Substitutions in a minibinder designed against endoribonuclease YbeY

The binder covers a face of the beta sheet of bacterial YbeY, the exposed edge of that sheet, and parts of the neighbouring helices. In the 90-residue starting design, a short strand pairs with the sheet edge, the loop before it reaches toward the target's helices, and two binder helices lie across the face. All structures and effects on binding are computed rather than measured, and may be mistaken.

Target sequence: MGSRSRGNQIAVASAGVRVPLGAKLLRQIVEAVLEKERKSGAMVNLTFLSAGRMRSLHRRAFGRSSLTDVIAFSLAHGGTVVGDIYICPQVARKNAKELGVRFREEIVRLVVHGTLHVLGYDHPEGEARQRSPMWLRQERYVRSLAS

Starting binder sequence: SKEEVVNDGGGGYLYIPAEFISLDQLMDLISDFVSTHSDPAVLKSMLKVLLEILEEKIEKDSDEDPEEVEKARKFLEKYKKKLESLEKSQ

Co-folded model of the target and the binder:
Amino acid sequence: MGSRSRGNQIAVASAGVRVPLGAKLLRQIVEAVLEKERKSGAMVNLTFLSAGRMRSLHRRAFGRSSLTDVIAFSLAHGGTVVGDIYICPQVARKNAKELGVRFREEIVRLVVHGTLHVLGYDHPEGEARQRSPMWLRQERYVRSLAS
Amino acid sequence: SKEEVVNDGGGGYLYIPAEFISLDQLMDLISDFVSTHSDPAVLKSMLKVLLEILEEKIEKDSDEDPEEVEKARKFLEKYKKKLESLEKSQ
């Protein structure tokens, strides 16, 4: 078991929901992004939530009662990357159907997106999002990691 | 809104940067973490860091709402005891 002070530390949990990738692979995806972005000593918590729990989190975090796909929180600590990523598989499945992609691919996309946010990347609202440097970077990772 | 994209049910991709997280949100995140993880090693290592972050935030916000700061201090004390219990279970 590696020390949190030497390498990246990634925790994965699901709260009673089914995820189409195992925890080991999910940790490897987050780790691959962190390594490619030249980060060490990072701490990332990745949690998959039911629709009800995601709706509750969305309300508590943003004052909105609607459902959403991913919420990422950056938690700075002494120059160390610390982050929390919450994903709703139910929304991801709906997104995947609408986009014509595999459920697994959409989960990878949301994990990569959340990880890039934790690292400080951001994007504009609306249609410009898909032309942003962050989105283009995300899609390169998805192409590499979701196959 | 101003620094985040917020979409109703159709295109989330939501993000809260560190400078905008509140004491309430941080306490909620810590509670969610403890309630969703059962591996003692994961709990020990990550809870320790999360509580250090909460403690720093409490100090940074100490001149804000006294009731909120006091609630956060009680929360911190409670979870430090939990961390101590996890560190003793060998």
């Amino acid at each position: 078991m590696g020390s949190r002070s030497r390498g990246n530390q990634i925790a994965v949990a699901s709260a009673g929901v089914r995820v189409p990738l195992g925890a080991k692979l999910l940790r490897q995806i987050v780790e691959a992004v962190l390594e490619k972005e030249r980060k060490s000593g990072a701490m990332v918590n990745l949690t998959f939530l039911s629709a009800g729990r995601m709706r509750s989190l969305h309300r508590r975090a943003f004052g909105r009662s609607s459902l959403t796909d991913v919420i990422a929180f950056s938690l700075a600590h002494g120059g160390t990357v610390v982050g929390d990523i919450y994903i709703c598989p139910q929304v991801a499945r709906k997104n995947a159907k609408e986009l014509g992609v595999r459920f697994r691919e959409e989960i990878v996309r949301l994990v990569v997106h959340g990880t890039l946010h934790v690292l400080g990347y951001d994007h504009p609202e609306g249609e410009a999002r898909q032309r942003s440097p962050m989105w283009l970077r995300q899609e390169r990772y998805v192409r590499s990691l979701a196959s | 809104s101003k620094e985040e994209v917020v979409n109703d049910g159709g295109g989330g991709y939501l993000y809260i940067p560190a400078e905008f997280i509140s004491l309430d949100q941080l306490m909620d995140l810590i509670s969610d973490f403890v309630s969703t993880h059962s591996d003692p090693a994961v709990l020990k290592s990550m809870l320790k860091v999360l509580l250090e972050i909460l403690e720093e935030k409490i100090e940074k916000d100490s001149d804000e709402d006294p009731e909120e700061v006091e609630k956060a201090r009680k929360f911190l004390e409670k979870y430090k005891k939990k961390l101590e219990s996890l560190e003793k279970s060998q």

(1) With proline in place of Gly9 and lysine in place of Glu52, the binder's predicted affinity rises above that of the start. Loop position 9 has no stable contact before or after, while position 52, in the second helix, loses its hydrogen bond to target His77. The contacts do not explain the gain, although proline may stiffen the loop. This variant becomes the current lead.

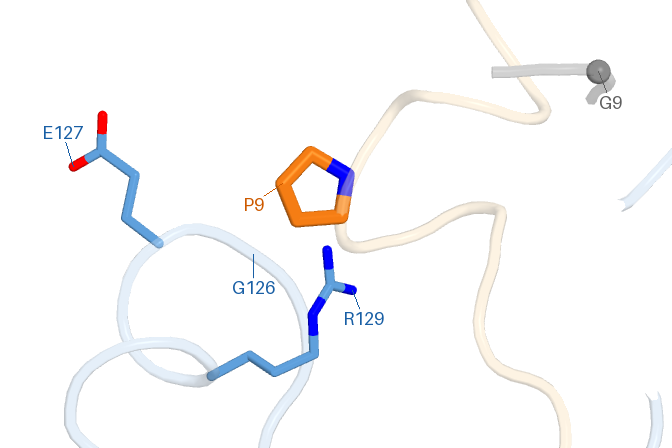
Proline (orange) in place of Gly9 (gray, old binder overlaid on the new pose), with target Gly126, Glu127 and Arg129 (blue). In every panel, a dashed line is a polar contact in that particular model; the description keeps to bonds found in a majority of the models.

(2) Glutamine in place of Glu3 and leucine in place of Tyr15 come out far behind the current lead in the prediction. Binder Glu3 has no lasting contact, whereas Tyr15, on the strand, rests against target Ala72, Ser74, His117 and Asp122 and hydrogen-bonds to the His117 backbone. Losing its ring and hydroxyl is the likelier cause, but the variant cannot be placed reliably on the target.

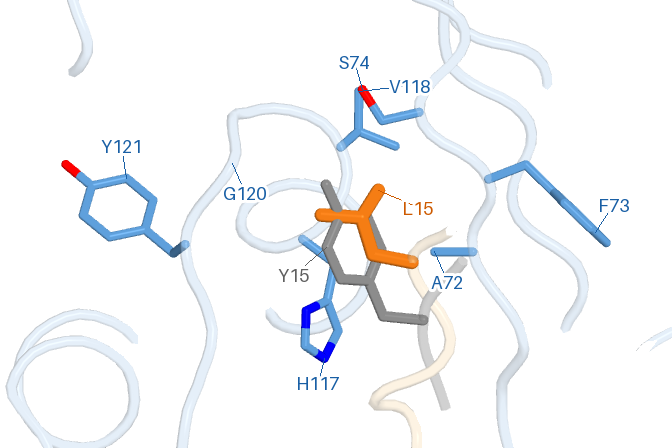
Leucine in place of Tyr15, with target Ala72, Ser74 and His117.

(3) A variant with glutamine in place of Ala18 and tyrosine in place of Phe33 is expected to be a weaker binder. Loop residue 18 trades packing against target Ser74 for packing and a hydrogen bond at Ala76, while residue 33, in the first helix, stays against target Asn45. Neither change clearly accounts for the decline.

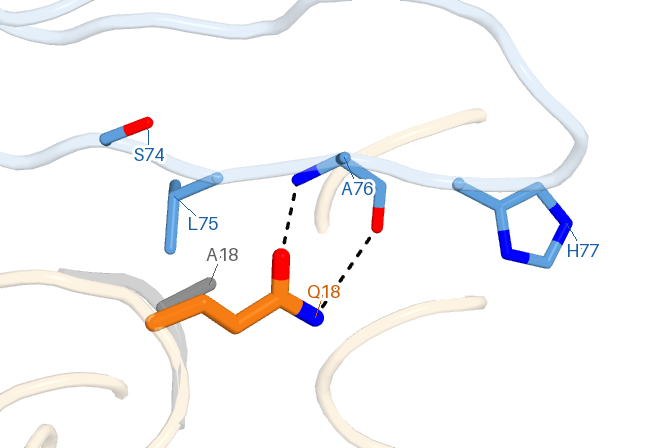
Glutamine in place of Ala18, with target Ser74, Leu75 and Ala76.

(4) With arginine in place of Leu14 and proline in place of Ala18, predicted affinity falls. On the binder strand, Leu14 nestles among target His58, Phe62, Thr68 and Ile71. Arginine occupies the same site but brings positive charge near target Arg64. Proline, lacking an amide hydrogen, loses the backbone hydrogen bond with target Ser74. Either could be responsible.

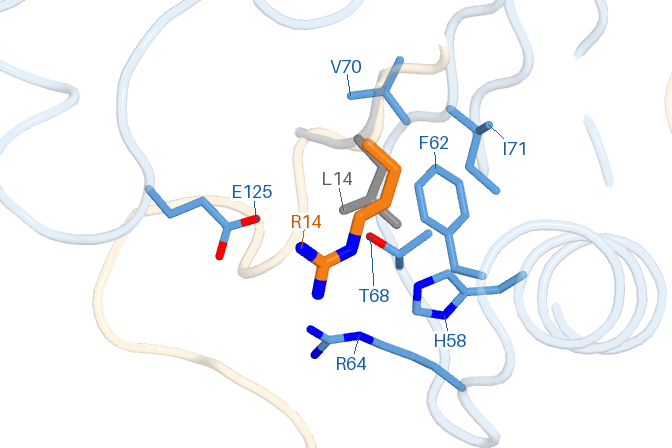
Arginine in place of Leu14, with target His58, Phe62 and Arg64.

(5) Glycine in place of Val6 and glutamate in place of Asp61 come out ahead in the prediction. Neither the loop position nor the second-helix position holds a stable target contact before or after, so the interface offers no explanation. Both substitutions join the current lead.

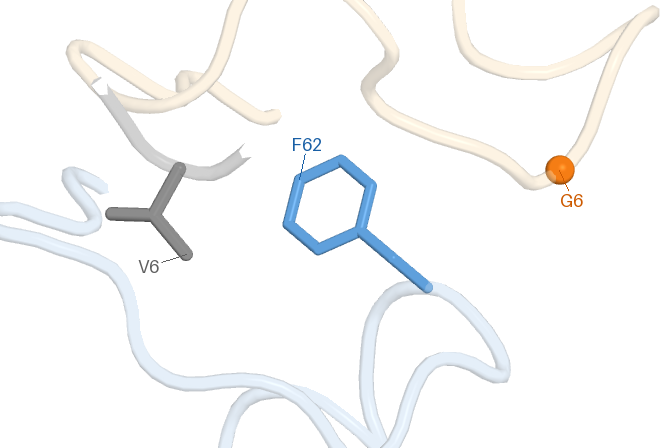
Glycine in place of Val6, old binder overlaid, with target Phe62.

(6) Tryptophan in place of Tyr13 is expected to give a weaker binder. The loop tyrosine lies against target Leu110, His113, Arg129 and Trp135, and its backbone hydrogen-bonds to target Asp69. Tryptophan maintains none of these contacts, suggesting that its double ring fits the site poorly.

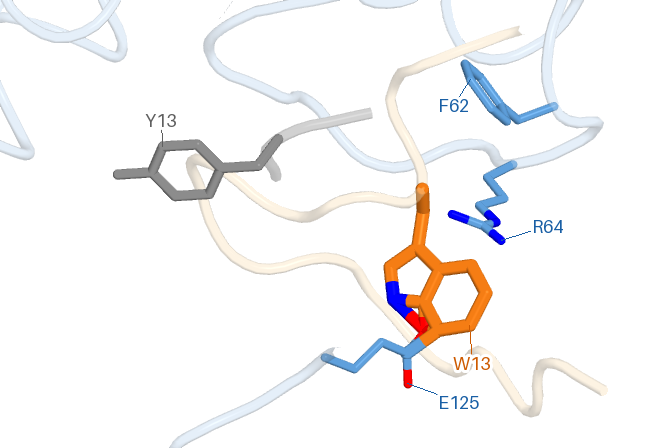
Tryptophan in place of Tyr13, old binder overlaid, with target Phe62, Arg64 and Glu125.

(7) With arginine in place of Leu50, predicted affinity rises sharply. From the second helix, leucine only grazes target Leu75 and Val82. Arginine packs against both, hydrogen-bonds to the backbone of target Gly83 and forms a salt bridge with target Asp84. Its long stem appears to cover the nonpolar patch while delivering charge to the acid beyond. This variant becomes the current lead.

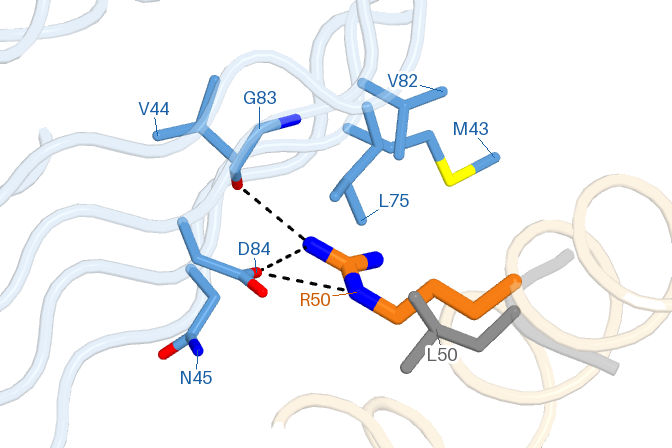
Arginine in place of Leu50, with target Leu75, Val82, Gly83 and Asp84.

(8) Isoleucine in place of Val5 leaves predicted affinity about level. The loop valine has no persistent contact, and isoleucine merely brushes target Asn95, probably too lightly to matter. The substitution is not kept.

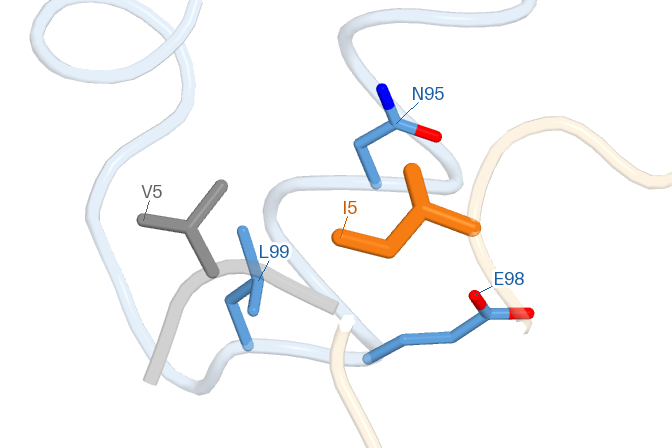
Isoleucine in place of Val5, old binder overlaid, with target Asn95, Glu98 and Leu99.

(9) Alanine in place of Leu14 comes out behind in the prediction. Backbone pairing with target Val70 and Ala72 survives, as does contact with Phe62, but the methyl group no longer reaches target His58, Thr68 or Ile71. Filling this pocket therefore seems to add something beyond strand pairing.

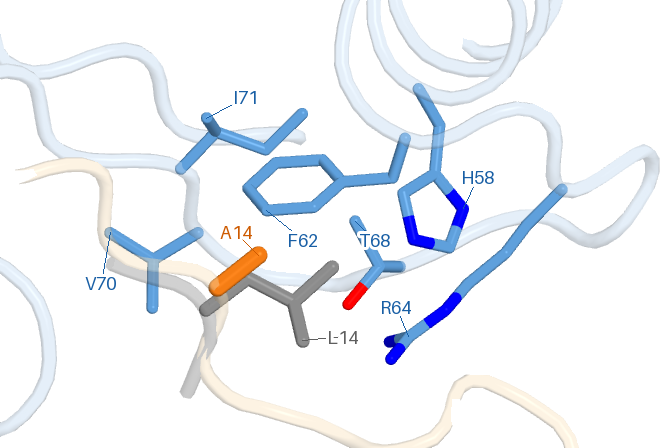
Alanine in place of Leu14, with target His58, Phe62, Thr68 and Ile71.

(10) Serine in place of Asn7 makes little difference to the prediction. This loop residue skims target Asp69 and Asn95 beforehand and only Asn95 afterwards, consistent with a peripheral role. The current lead stands.

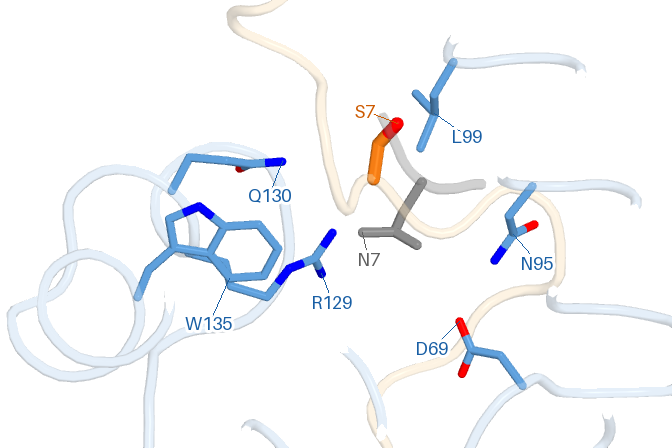
Serine in place of Asn7, with target Asp69 and Asn95.

(11) With threonine in place of Leu14 and isoleucine in place of Arg50, predicted affinity falls steeply. Threonine packs only against target Thr68 and loses the backbone pairing with target Val70, while isoleucine keeps none of the arginine's contacts. The binder shifts, and its Tyr13 loses contact with target Asp69 and Leu110. New loop contacts, including a salt bridge from binder Asp8 to target Arg129, apparently cannot compensate.

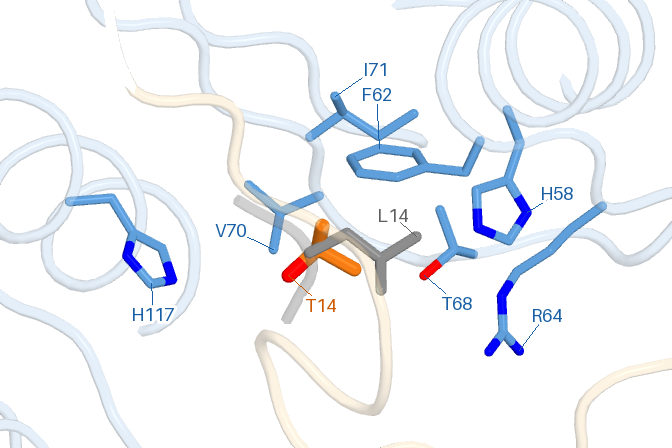
Threonine in place of Leu14, with target Phe62, Thr68 and Val70.

(12) Aspartate in place of Ser45 is expected to bind about as well as the current lead. This second-helix residue exchanges a hydrogen bond to target Gln9 for packing against it, seemingly an even trade. Serine is retained.

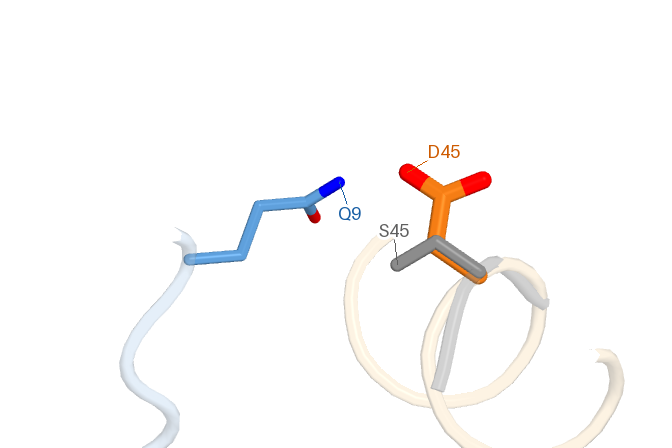
Aspartate in place of Ser45, with target Gln9.

(13) Isoleucine in place of Arg50, now alone, comes out far behind in the prediction. It touches target Leu75 but loses the Val82 packing, the Gly83 hydrogen bond and the Asp84 salt bridge. Both leucine and isoleucine thus trail arginine, suggesting that this site rewards reach and charge over nonpolar bulk alone.

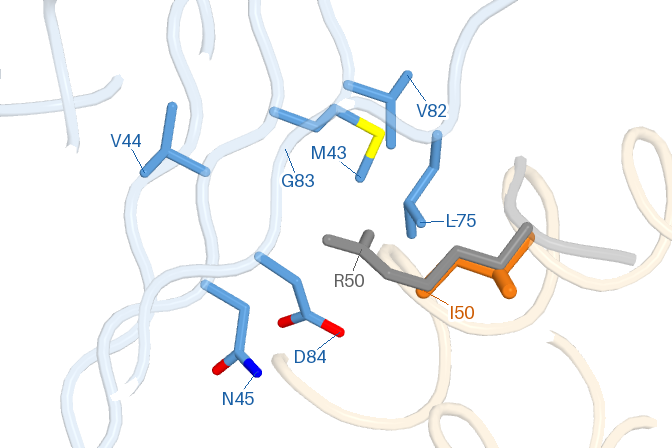
Isoleucine in place of Arg50, with target Leu75, Val82 and Asp84.

(14) With glutamine in place of Asn7 and alanine in place of Ser45, predicted affinity is essentially unchanged. Glutamine settles against target Thr68, while alanine gives up the hydrogen bond to target Gln9. Both positions appear tolerant, as in their single substitutions, and neither change is carried forward.

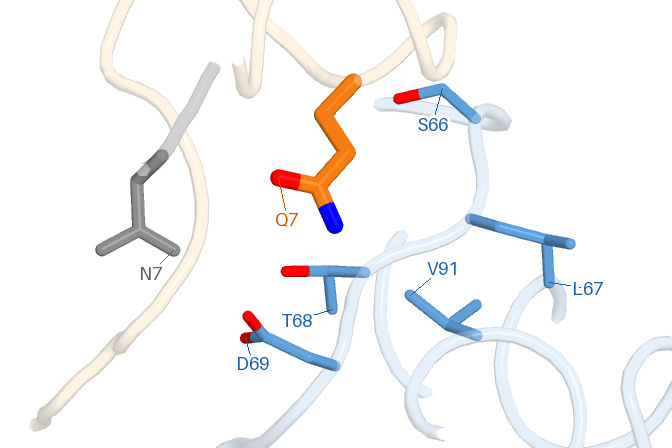
Glutamine in place of Asn7, old binder overlaid, with target Thr68 and Asp69.

(15) Lysine in place of Gly11 comes out about even in the prediction and is not kept. The loop glycine has no stable contact, and lysine makes only glancing ones with target Arg64 and Thr68. The backbone hydrogen bond from binder Gly12 to target Thr68 disappears, as in variants 8, 10 and 14, so it appears dispensable.

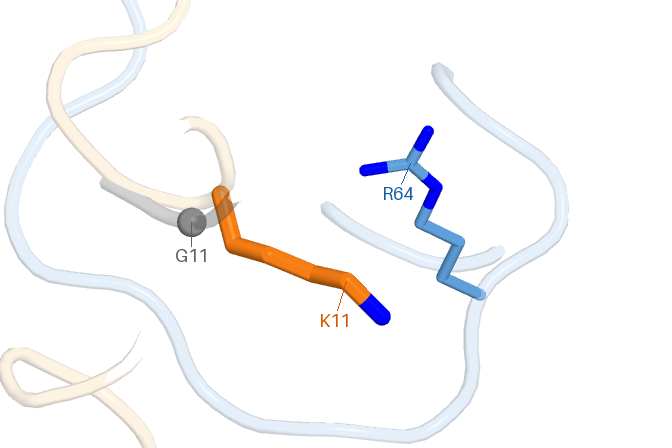
Lysine in place of Gly11, with target Arg64.

(16) Threonine in place of Phe33, together with tyrosine in place of Val49, is expected to give a much weaker binder. Threonine replaces ring packing against target Asn45 with a hydrogen bond. Tyrosine, in the second helix, still meets target Met43 but contacts Thr80 instead of Val82. Poorer packing across the sheet is a plausible cause, though the two effects cannot be separated.

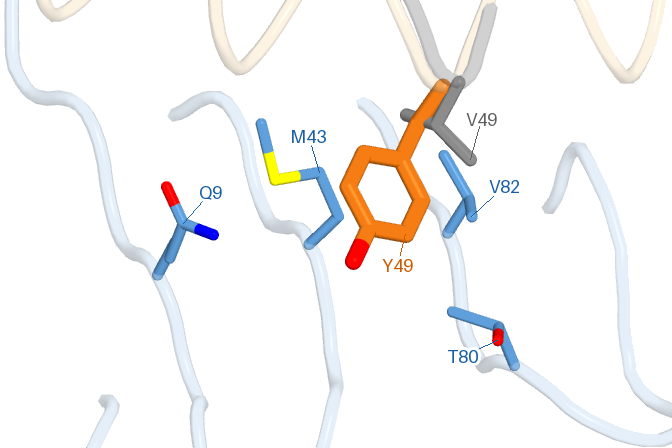
Tyrosine in place of Val49, with target Met43, Thr80 and Val82.

(17) With arginine in place of Tyr13 and isoleucine in place of Leu14, predicted affinity falls. Arginine gains salt bridges to target Asp69 and Glu106 but loses the tyrosine's packing against target Arg129 and Trp135. Isoleucine keeps all of leucine's partners. The missing ring may outweigh the new charge pairs, although isoleucine's different branching could also contribute.

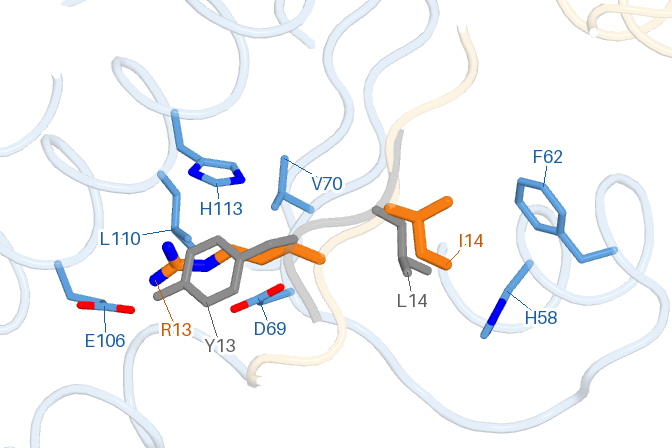
Arginine in place of Tyr13 and isoleucine in place of Leu14, with target Phe62, Asp69, Glu106 and Leu110.

The best design overall is variant 7, which comes out far ahead of the start in the prediction and has a confidently modelled interface. It carries the substituted residues Gly6, Pro9, Arg50, Lys52 and Glu61.

Final binder sequence: SKEEVGNDPGGGYLYIPAEFISLDQLMDLISDFVSTHSDPAVLKSMLKVRLKILEEKIEKESDEDPEEVEKARKFLEKYKKKLESLEKSQ

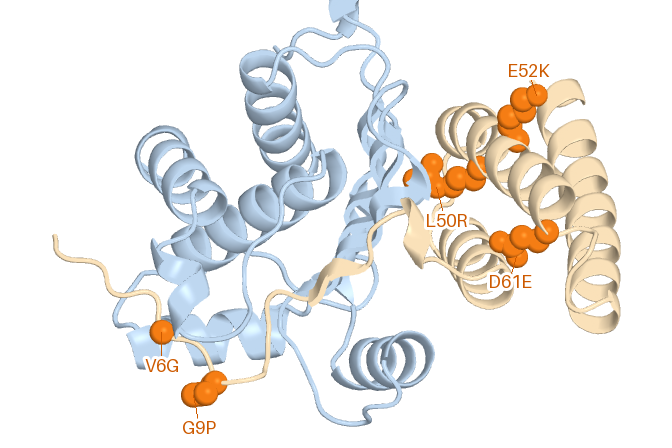
The final complex, with the target in pale blue, the binder in pale orange and side chains that differ from the start as orange spheres.

At the sheet edge, the predictions favor a binder whose residues 14, 16 and 18 pair through their backbones with target Val70, Ala72 and Ser74. They favor tyrosine at 13 against target Leu110 and Trp135, leucine at 14 in the pocket by target Phe62, and probably tyrosine at 15 beside target His117. On the sheet face, the clearest preference is arginine at binder position 50, crossing target Leu75 and Val82 to reach Asp84. Binder Phe33 and Val49 also seem worth keeping, though they are tested only together.

The predictions disfavor tryptophan at binder position 13, a small side chain at 14 and a shorter, nonpolar one at 50. Paired substitutions also caution against arginine at 13 or 14 and proline at 18. Binder positions 5, 7, 11 and 45 accept the substitutions tried, with little change in predicted affinity.